Q: The target is a glyoxalase/bleomycin resistance/extradiol dioxygenase family protein from Alphaproteobacteria, possibly one domain of a longer chain. The binder is a 63-residue minibinder.
Target sequence: MSNRPSKPQGTPGLFPYLTVRSAEKAIDFYKEAFGFRLSSEPAKDEQGRIQHAEMKFGDDVIVMFAAEGAFGSPRKAPISQGMPPSLVIYIYCDDVDALHSRAVDQGANSTIAPNDGFWGDRFCCLVDPDGHEWMFATNVADHK
Starting binder sequence: SKFRLLRALYFELYLLMAEANYWKIVGPQLENPPTDEEREANVKAAEEEMEKVKAEIEEVEAQ

The predicted pose of the binder on its target:
Amino acid sequence: MSNRPSKPQGTPGLFPYLTVRSAEKAIDFYKEAFGFRLSSEPAKDEQGRIQHAEMKFGDDVIVMFAAEGAFGSPRKAPISQGMPPSLVIYIYCDDVDALHSRAVDQGANSTIAPNDGFWGDRFCCLVDPDGHEWMFATNVADHK
Amino acid sequence: SKFRLLRALYFELYLLMAEANYWKIVGPQLENPPTDEEREANVKAAEEEMEKVKAEIEEVEAQ
Repeated sequence: MSNRPSKPQGTPGLFPYLTVRSAEKAIDFYKEAFGFRLSSEPAKDEQGRIQHAEMKFGDDVIVMFAAEGAFGSPRKAPISQGMPPSLVIYIYCDDVDALHSRAVDQGANSTIAPNDGFWGDRFCCLVDPDGHEWMFATNVADHK
Repeated sequence: SKFRLLRALYFELYLLMAEANYWKIVGPQLENPPTDEEREANVKAAEEEMEKVKAEIEEVEAQ
């Protein structure tokens, strides 16, 4: 029996795995709009098309995603399904106002402008081109 | 507690607001976009639920 740690060192205990229409376009959007960075070289098929990617934000967020149809997957992005997703990804950032302004300038759709929630977070809601919903937040007071 | 209930109600309110705005802004961008009538109905439904949640928040805050 192995005494291995339950997860790799430096890996968060939870991270989303999304479906996007085009991994190449999603990488460009997440870099430019949200400030995400590639963790490693993306996985490609024989034709050099990106099937899967992993991106980071800060020191403690990882987001993974696969292109529609990758490895025969039947999964679709929310925008392909014609509905908002049932999941919202809530992520802390250092300055939600600056992030929101940059993201909107790069084509993100804002459904909630930055504002203070009574519980202590200033937050917004942004929708990416594949229809995934993101609430970015900066903690500005002790949580209630 | 009162604050935990309020937090849940405010999250519901903000999610309904995001949904109404989603149909206004993102709806036309969908692969098979809804008709204008369908989008307006979705907006109206979300806004109606927002009013109910606002009323619940007021009740809880008054306690």
What does the site look like, and how does the starting binder sit on it?

A: The site is mostly nonpolar, with polar spots between the greasy ones. Target Phe118 and Trp119 lie in a loop, Ile112, Phe123 and Val127 on strands, and Gly82 to Pro85 in another loop. Asn109 and Asn115 offer polar side chains, and some backbone groups are open to hydrogen bonds. The binder lays its first helix across all this, and the loop after it reaches target Ile79, Ser80 and Gly82. Structures and binding effects alike are computed here, and none is an experimental result.

Q: Start with Phe11Trp, in the first helix. Phe11 packs on target Tyr90 and Trp119. What does a larger aromatic do?

A: Predicted binding is essentially unchanged, so the parent sequence stays as it is. Trp11 keeps both contacts and adds target Met135. Elsewhere, Arg7 loses Trp119, and Tyr22 trades its contacts with Met83 for others at Pro85 and Gly131. One aromatic probably does the job of the other here, with small gains and losses balancing.

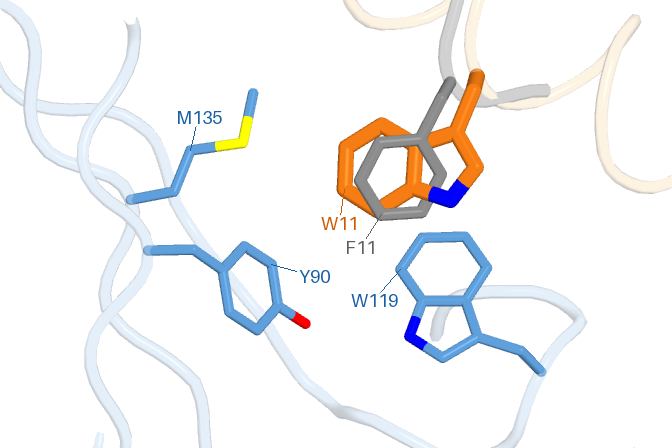
Close-up of Phe11Trp, with the old side chain in gray, the new one in orange and target residues Tyr90, Trp119 and Met135 in blue. Each close-up shows one of several predicted models, with close polar atoms joined by dashes; the description keeps to bonds found in a majority of the models.

Q: Next, Tyr14Glu. Tyr14 packs on target Ile112, Trp119 and Phe123 and hydrogen-bonds to Asn115. What happens with an acidic side chain?

A: The variant is expected to be a weaker binder, and the mutation is dropped. Glu14 keeps only the contact with Phe123; Ile112, Trp119 and the hydrogen bond to Asn115 are all lost. A charged side chain is probably a poor replacement for an aromatic ring among nonpolar neighbors. New contacts from Phe3, Phe11 and Leu15 do not make up for it in the prediction.

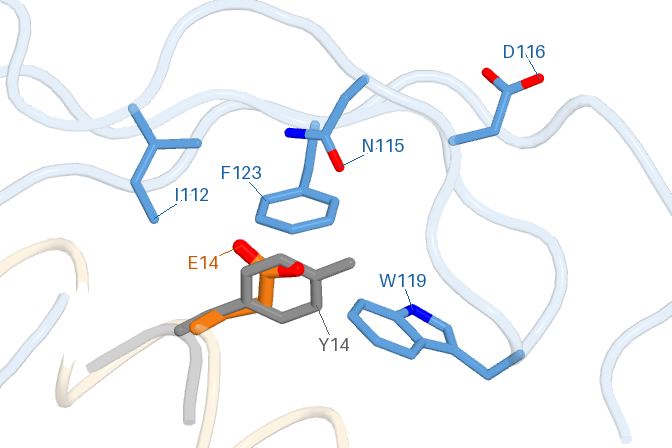
Close-up of Tyr14Glu, with target residues Ile112, Asn115, Asp116, Trp119 and Phe123 drawn.

Q: One helical turn earlier is Tyr10, which packs on target Phe118. What about Tyr10Met, which swaps the ring for a flexible nonpolar chain?

A: This variant is much less likely to bind, by the model, and the parent sequence is kept. The contacts only partly explain so large a drop: Met10 still touches Phe118, and Phe3 even gains contacts with Phe118 and Lys144. What is missing is the aromatic ring, which may suit the target's phenylalanine better than a methionine does.

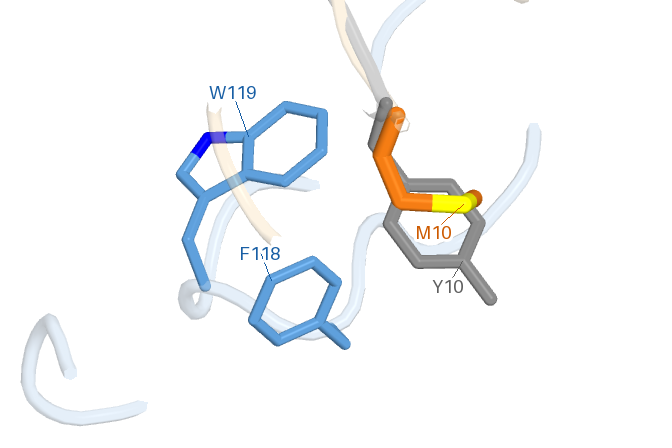
Close-up of Tyr10Met beside target residues Phe118 and Trp119.

Q: Further along the helix, Tyr22 packs on target Met83, Pro84 and Val127, and its side chain hydrogen-bonds to the backbone of Met83. What does Tyr22Lys do?

A: Predicted binding is far weaker, and the mutation is not carried forward. The model no longer settles on a reliable placement for the binder, so there are no new contacts to compare. Lysine brings a positive charge and no ring to a largely nonpolar patch, which probably costs the packing that Tyr22 supplies.

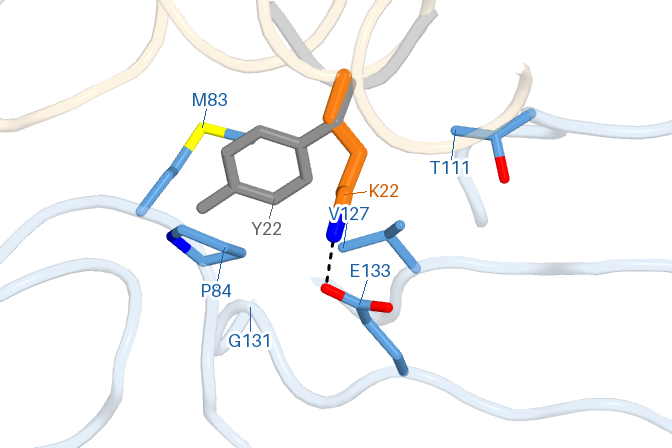
Close-up of Tyr22Lys, showing target residues Met83, Pro84, Thr111, Val127, Gly131 and Glu133.

Q: Back to position 14, this time with Tyr14Ala. Alanine is small and uncharged. How does it fare?

A: It is expected to hurt, and the parent sequence keeps Tyr14. As with glutamate, only the contact with target Phe123 remains, while those with Ile112, Trp119 and Asn115 go. Since alanine carries no charge, charge alone cannot account for both results. The loss common to the two variants is the large aromatic side chain.

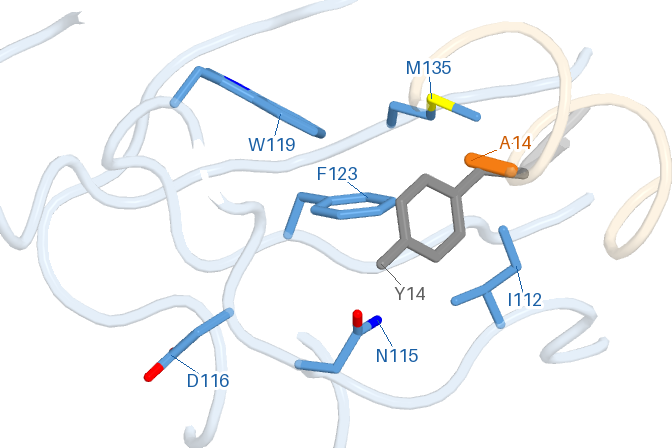
Close-up of Tyr14Ala, with target residues Ile112, Asn115, Asp116, Trp119, Phe123 and Met135 drawn.

Q: Near the start of the helix, Phe3 sits at the edge of the interface, only just within reach of target Phe118. What does Phe3Trp change?

A: Very little: the variant ranks level with the parent sequence, which is retained. Trp3 does pack on Phe118, as a larger aromatic might. Yet Tyr14 loses its hydrogen bond to Asn115, Tyr22 its contact with Val127, and Glu31 its backbone pairing with Ile79. The gain at the edge may simply be offset by those losses.

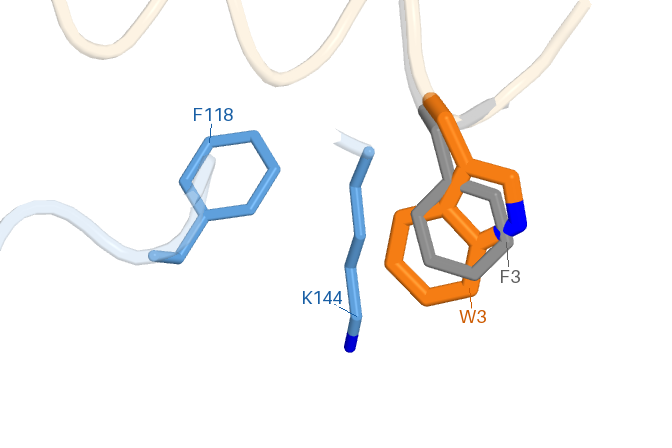
Close-up of Phe3Trp near target residues Phe118 and Lys144.

Q: Now the loop after the helix. Leu30 packs on target Ile79 and Gly82. What about Leu30Ser, which is smaller and polar?

A: The model sees no real difference in binding, and the parent sequence stands. Ser30 makes only marginal contact with Ile79 and Gly82, so local packing is clearly reduced. Tyr22 meanwhile picks up contacts with Pro85 and Glu133, which may compensate.

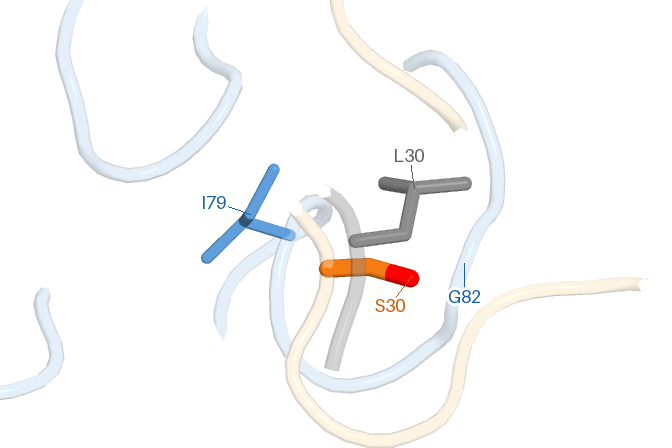
Close-up of Leu30Ser with target residues Ile79 and Gly82.

Q: Position 10 again, with Tyr10Asn. Asparagine is polar and shorter than tyrosine. Where does it land?

A: It is predicted to be a weaker binder, though the drop is smaller than with methionine, and it is not adopted. Asn10 still contacts target Phe118, so the contact list does not show what is lost. Neither greasiness nor polarity separates the two variants from tyrosine; both lack the ring, which remains the likeliest reason.

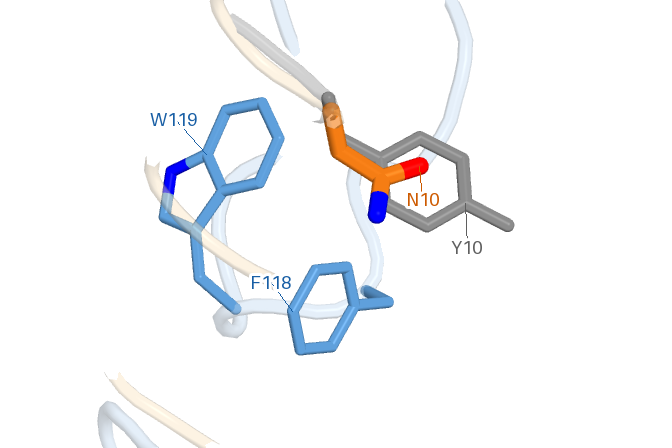
Close-up of Tyr10Asn, with target residues Phe118 and Trp119 drawn.

Q: Leu15, in the middle of the helix, packs on target Val88. What does Leu15Val do, trimming the side chain slightly?

A: This variant is expected to be a stronger binder, so Leu15Val is carried forward into the parent sequence. The reason is not obvious at position 15 itself, where Val15 loses Val88 and only grazes Met135. The changes lie around it. Ala18 gains target Cys125, and Tyr22 gains Pro85 and shifts its hydrogen bond from the backbone of Met83 to that of Gly131. Tyr14 gives up its hydrogen bond to Asn115. A slight resettling of the helix is possible, but the contacts do not prove it.

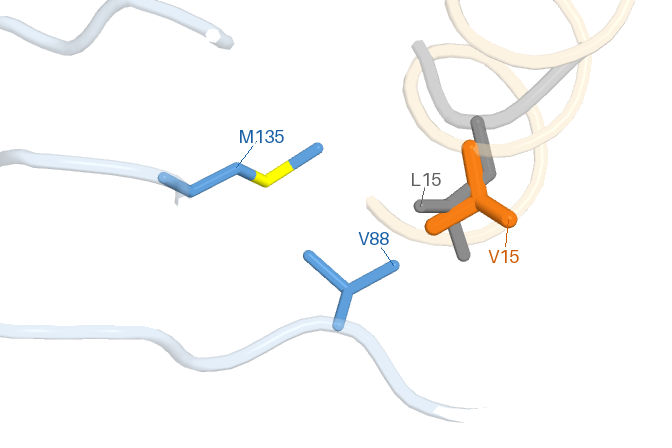
Close-up of Leu15Val, with target residues Val88 and Met135 drawn.

Q: The parent sequence now carries Val15. What does Leu30Ser do in this setting?

A: Here it is less likely to bind, by the model, and Leu30 stays. Once more serine nearly loses target Ile79 and Gly82. Tyr22 regains its contacts with Met83, including the backbone hydrogen bond, but that does not rescue the prediction. The same mutation was neutral before, so its cost seems to depend on the rest of the sequence. The shared effect is the loss of nonpolar packing.

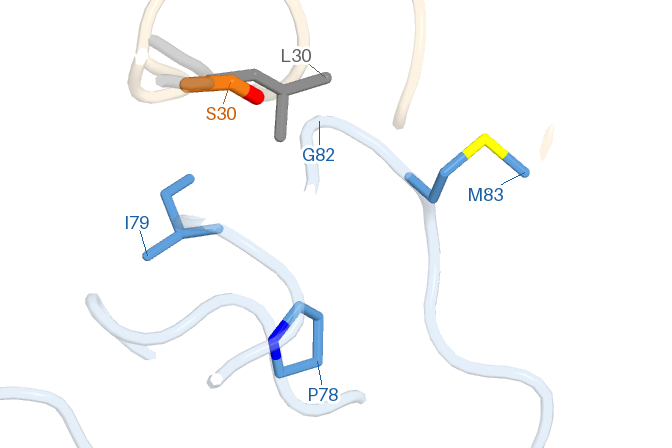
Close-up of Leu30Ser, showing target residues Pro78, Ile79, Gly82 and Met83.

Q: Trp23, near the end of the helix, packs on target Met83 and Pro84. Is phenylalanine enough, as Trp23Phe?

A: Predicted binding is far weaker, and Trp23 is kept. The model gives no dependable placement for this variant, so the new contacts cannot be read. Phenylalanine is still aromatic but smaller, which suggests that the full size of tryptophan matters beside Met83 and Pro84.

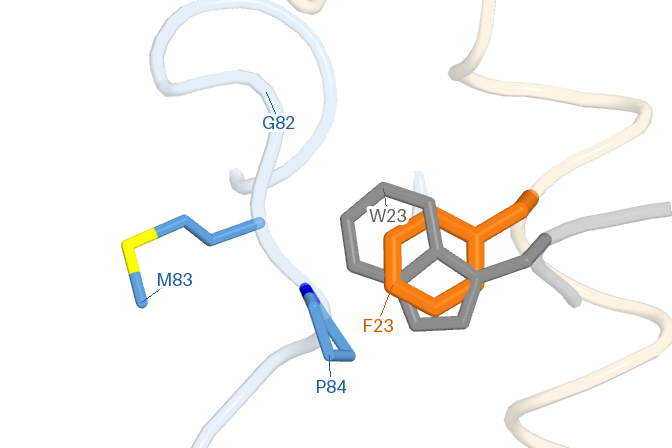
Close-up of Trp23Phe beside target residues Gly82, Met83 and Pro84.

Q: What about Glu40Asp, in the second helix, where the parent residue has no lasting contact with the target?

A: It makes no appreciable difference to predicted binding, and the parent sequence is unchanged. Aspartate keeps the negative charge on a slightly shorter side chain, and it too finds no steady partner on the target. A conservative swap away from the interface would be expected to matter little.

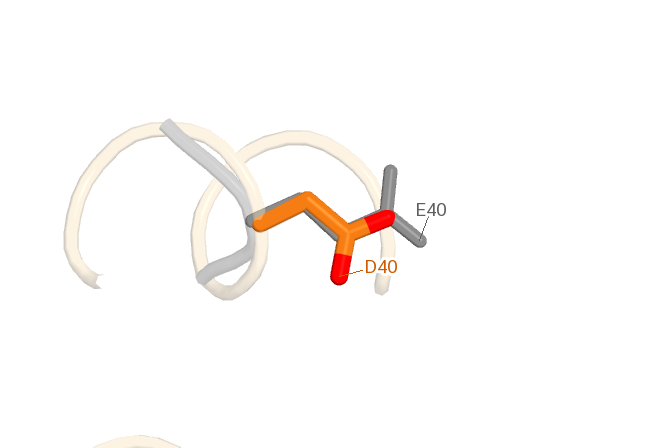
Close-up of Glu40Asp, where no target residue is close enough to be drawn.

Q: Position 30 once more, now with Leu30Met, which stays nonpolar but is longer and more flexible. What is the outcome?

A: The mutation is expected to help, and it joins Leu15Val in the parent sequence. Met30 keeps target Gly82, gives up Ile79 and gains Met83. Its longer, flexible side chain may fit this loop better than leucine while staying nonpolar, unlike serine.

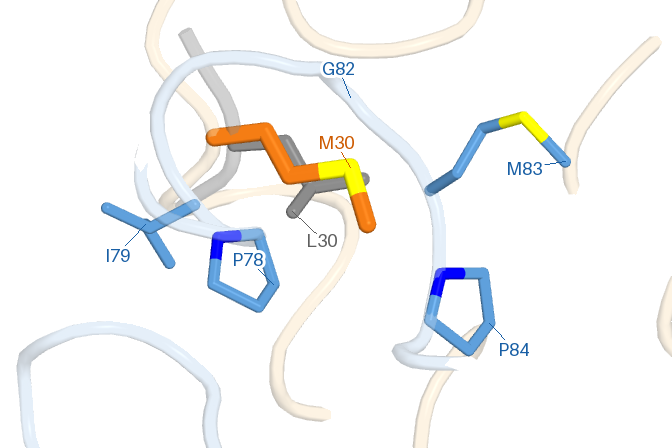
Close-up of Leu30Met, with target residues Pro78, Ile79, Gly82, Met83 and Pro84 drawn.

Q: With Val15 and Met30 both in place, what does Val15Arg do? It puts a long, positively charged side chain where valine only grazes target Met135.

A: Predicted binding holds steady, and Val15 remains in the parent sequence. Arg15 has no lasting contact with the target. Since valine has little contact to lose, the position probably tolerates quite different side chains.

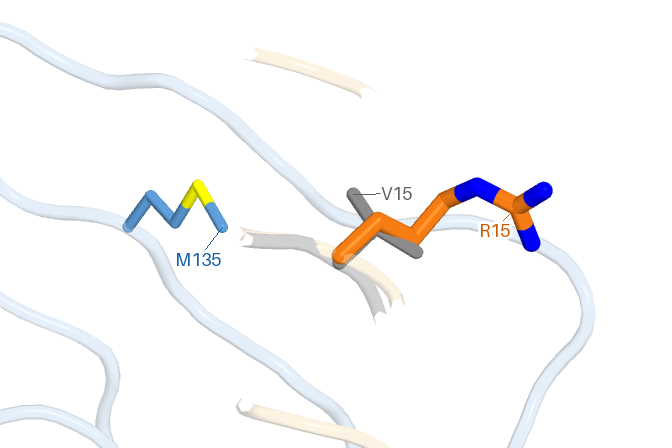
Close-up of Val15Arg near target residue Met135.

Q: Does Trp23Phe behave differently now that the parent sequence has Met30? Trp23 packs on target Pro84 here.

A: No, it is again expected to be a much weaker binder, and the mutation is rejected. Once more the model cannot place the variant with any confidence. Met30 does not make up for the smaller ring, which fits the idea that tryptophan's size is needed.

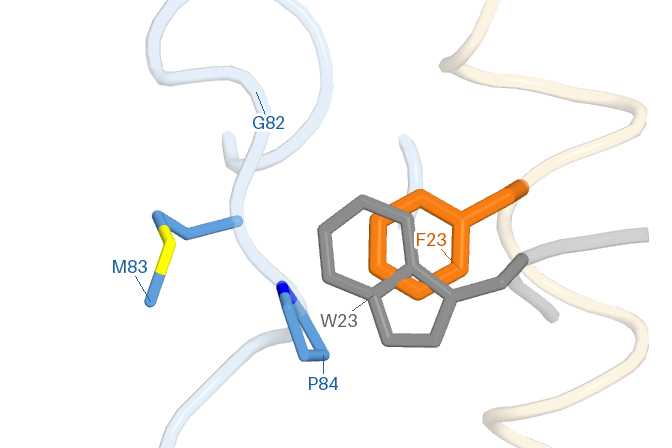
Close-up of Trp23Phe, with target residues Gly82, Met83 and Pro84 drawn.

Q: Glu31, in the loop, pairs backbone to backbone with target Ile79 and also hydrogen-bonds to and packs on Ser80. What does Glu31Asp do?

A: The variant is rated on a par with the parent sequence, which keeps Glu31. Asp31 holds all of those contacts and adds a salt bridge to target Arg21, while the binder's Arg7 gains a hydrogen bond to the backbone of Lys144. On paper that looks like an improvement, but the prediction shows none, and the contacts do not say why.

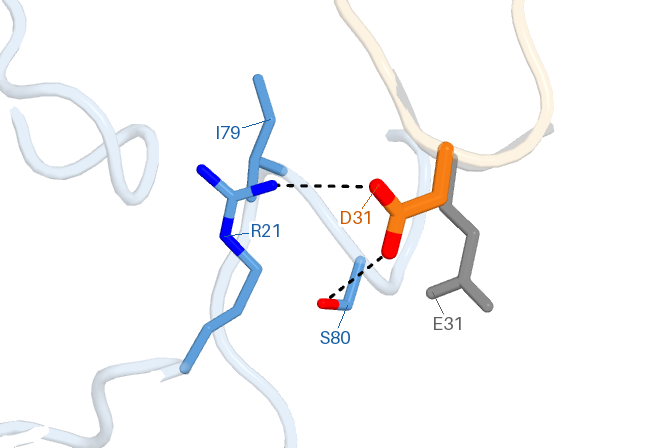
Close-up of Glu31Asp with target residues Arg21, Ile79 and Ser80.

Q: And Ala18Ser, in the helix, where Ala18 packs on target Ile112 and Cys125?

A: Predicted binding comes out about equal, and Ala18 stays. Ser18 hydrogen-bonds to target Thr111 and Glu133 and still packs on Ile112, but it loses Cys125. The new polar contacts may only balance the lost packing.

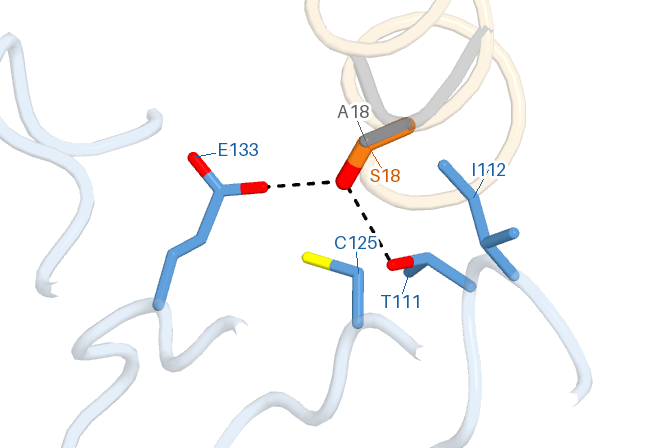
Close-up of Ala18Ser, with target residues Thr111, Ile112, Cys125 and Glu133 drawn.

Q: Which sequence is the overall best, and how does it compare with the start?

A: The best is the parent sequence carrying Leu15Val and Leu30Met, and its predicted binding is far stronger than that of the starting design.
Final binder sequence: SKFRLLRALYFELYVLMAEANYWKIVGPQMENPPTDEEREANVKAAEEEMEKVKAEIEEVEAQ
The model places it with confidence. Tyr22 now reaches target Pro84, Pro85, Val127, Gly131 and Glu133, and Met30 covers Gly82 and Met83.

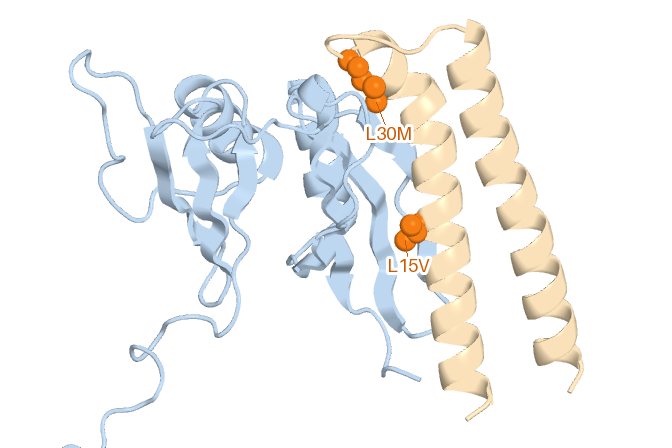
The whole final complex, with the target in pale blue, the binder in pale orange and the side chains that differ from the start as orange spheres.

Q: What, then, does this target want from a binder?

A: The predictions favor a helix with large aromatic side chains facing the nonpolar surface. Tyrosine does best at position 10, against target Phe118, where methionine and asparagine both fall short. It also does best at position 14, near Ile112, Trp119 and Phe123, where alanine and glutamate both lose. Position 22 favors tyrosine over lysine, the only alternative tried, and position 23 favors tryptophan over phenylalanine in both settings.

At position 30 a flexible nonpolar side chain looks best. Methionine beats leucine, while serine is neutral in one setting and harmful in another. Valine is preferred to leucine at position 15, though the cause is unclear and arginine does as well as valine.

Other positions are more forgiving: phenylalanine or tryptophan at 3 and 11, alanine or serine at 18, and glutamate or aspartate at 31. The predictions advise against shrinking or charging the central aromatics, and against counting on an added hydrogen bond or salt bridge to improve binding by itself.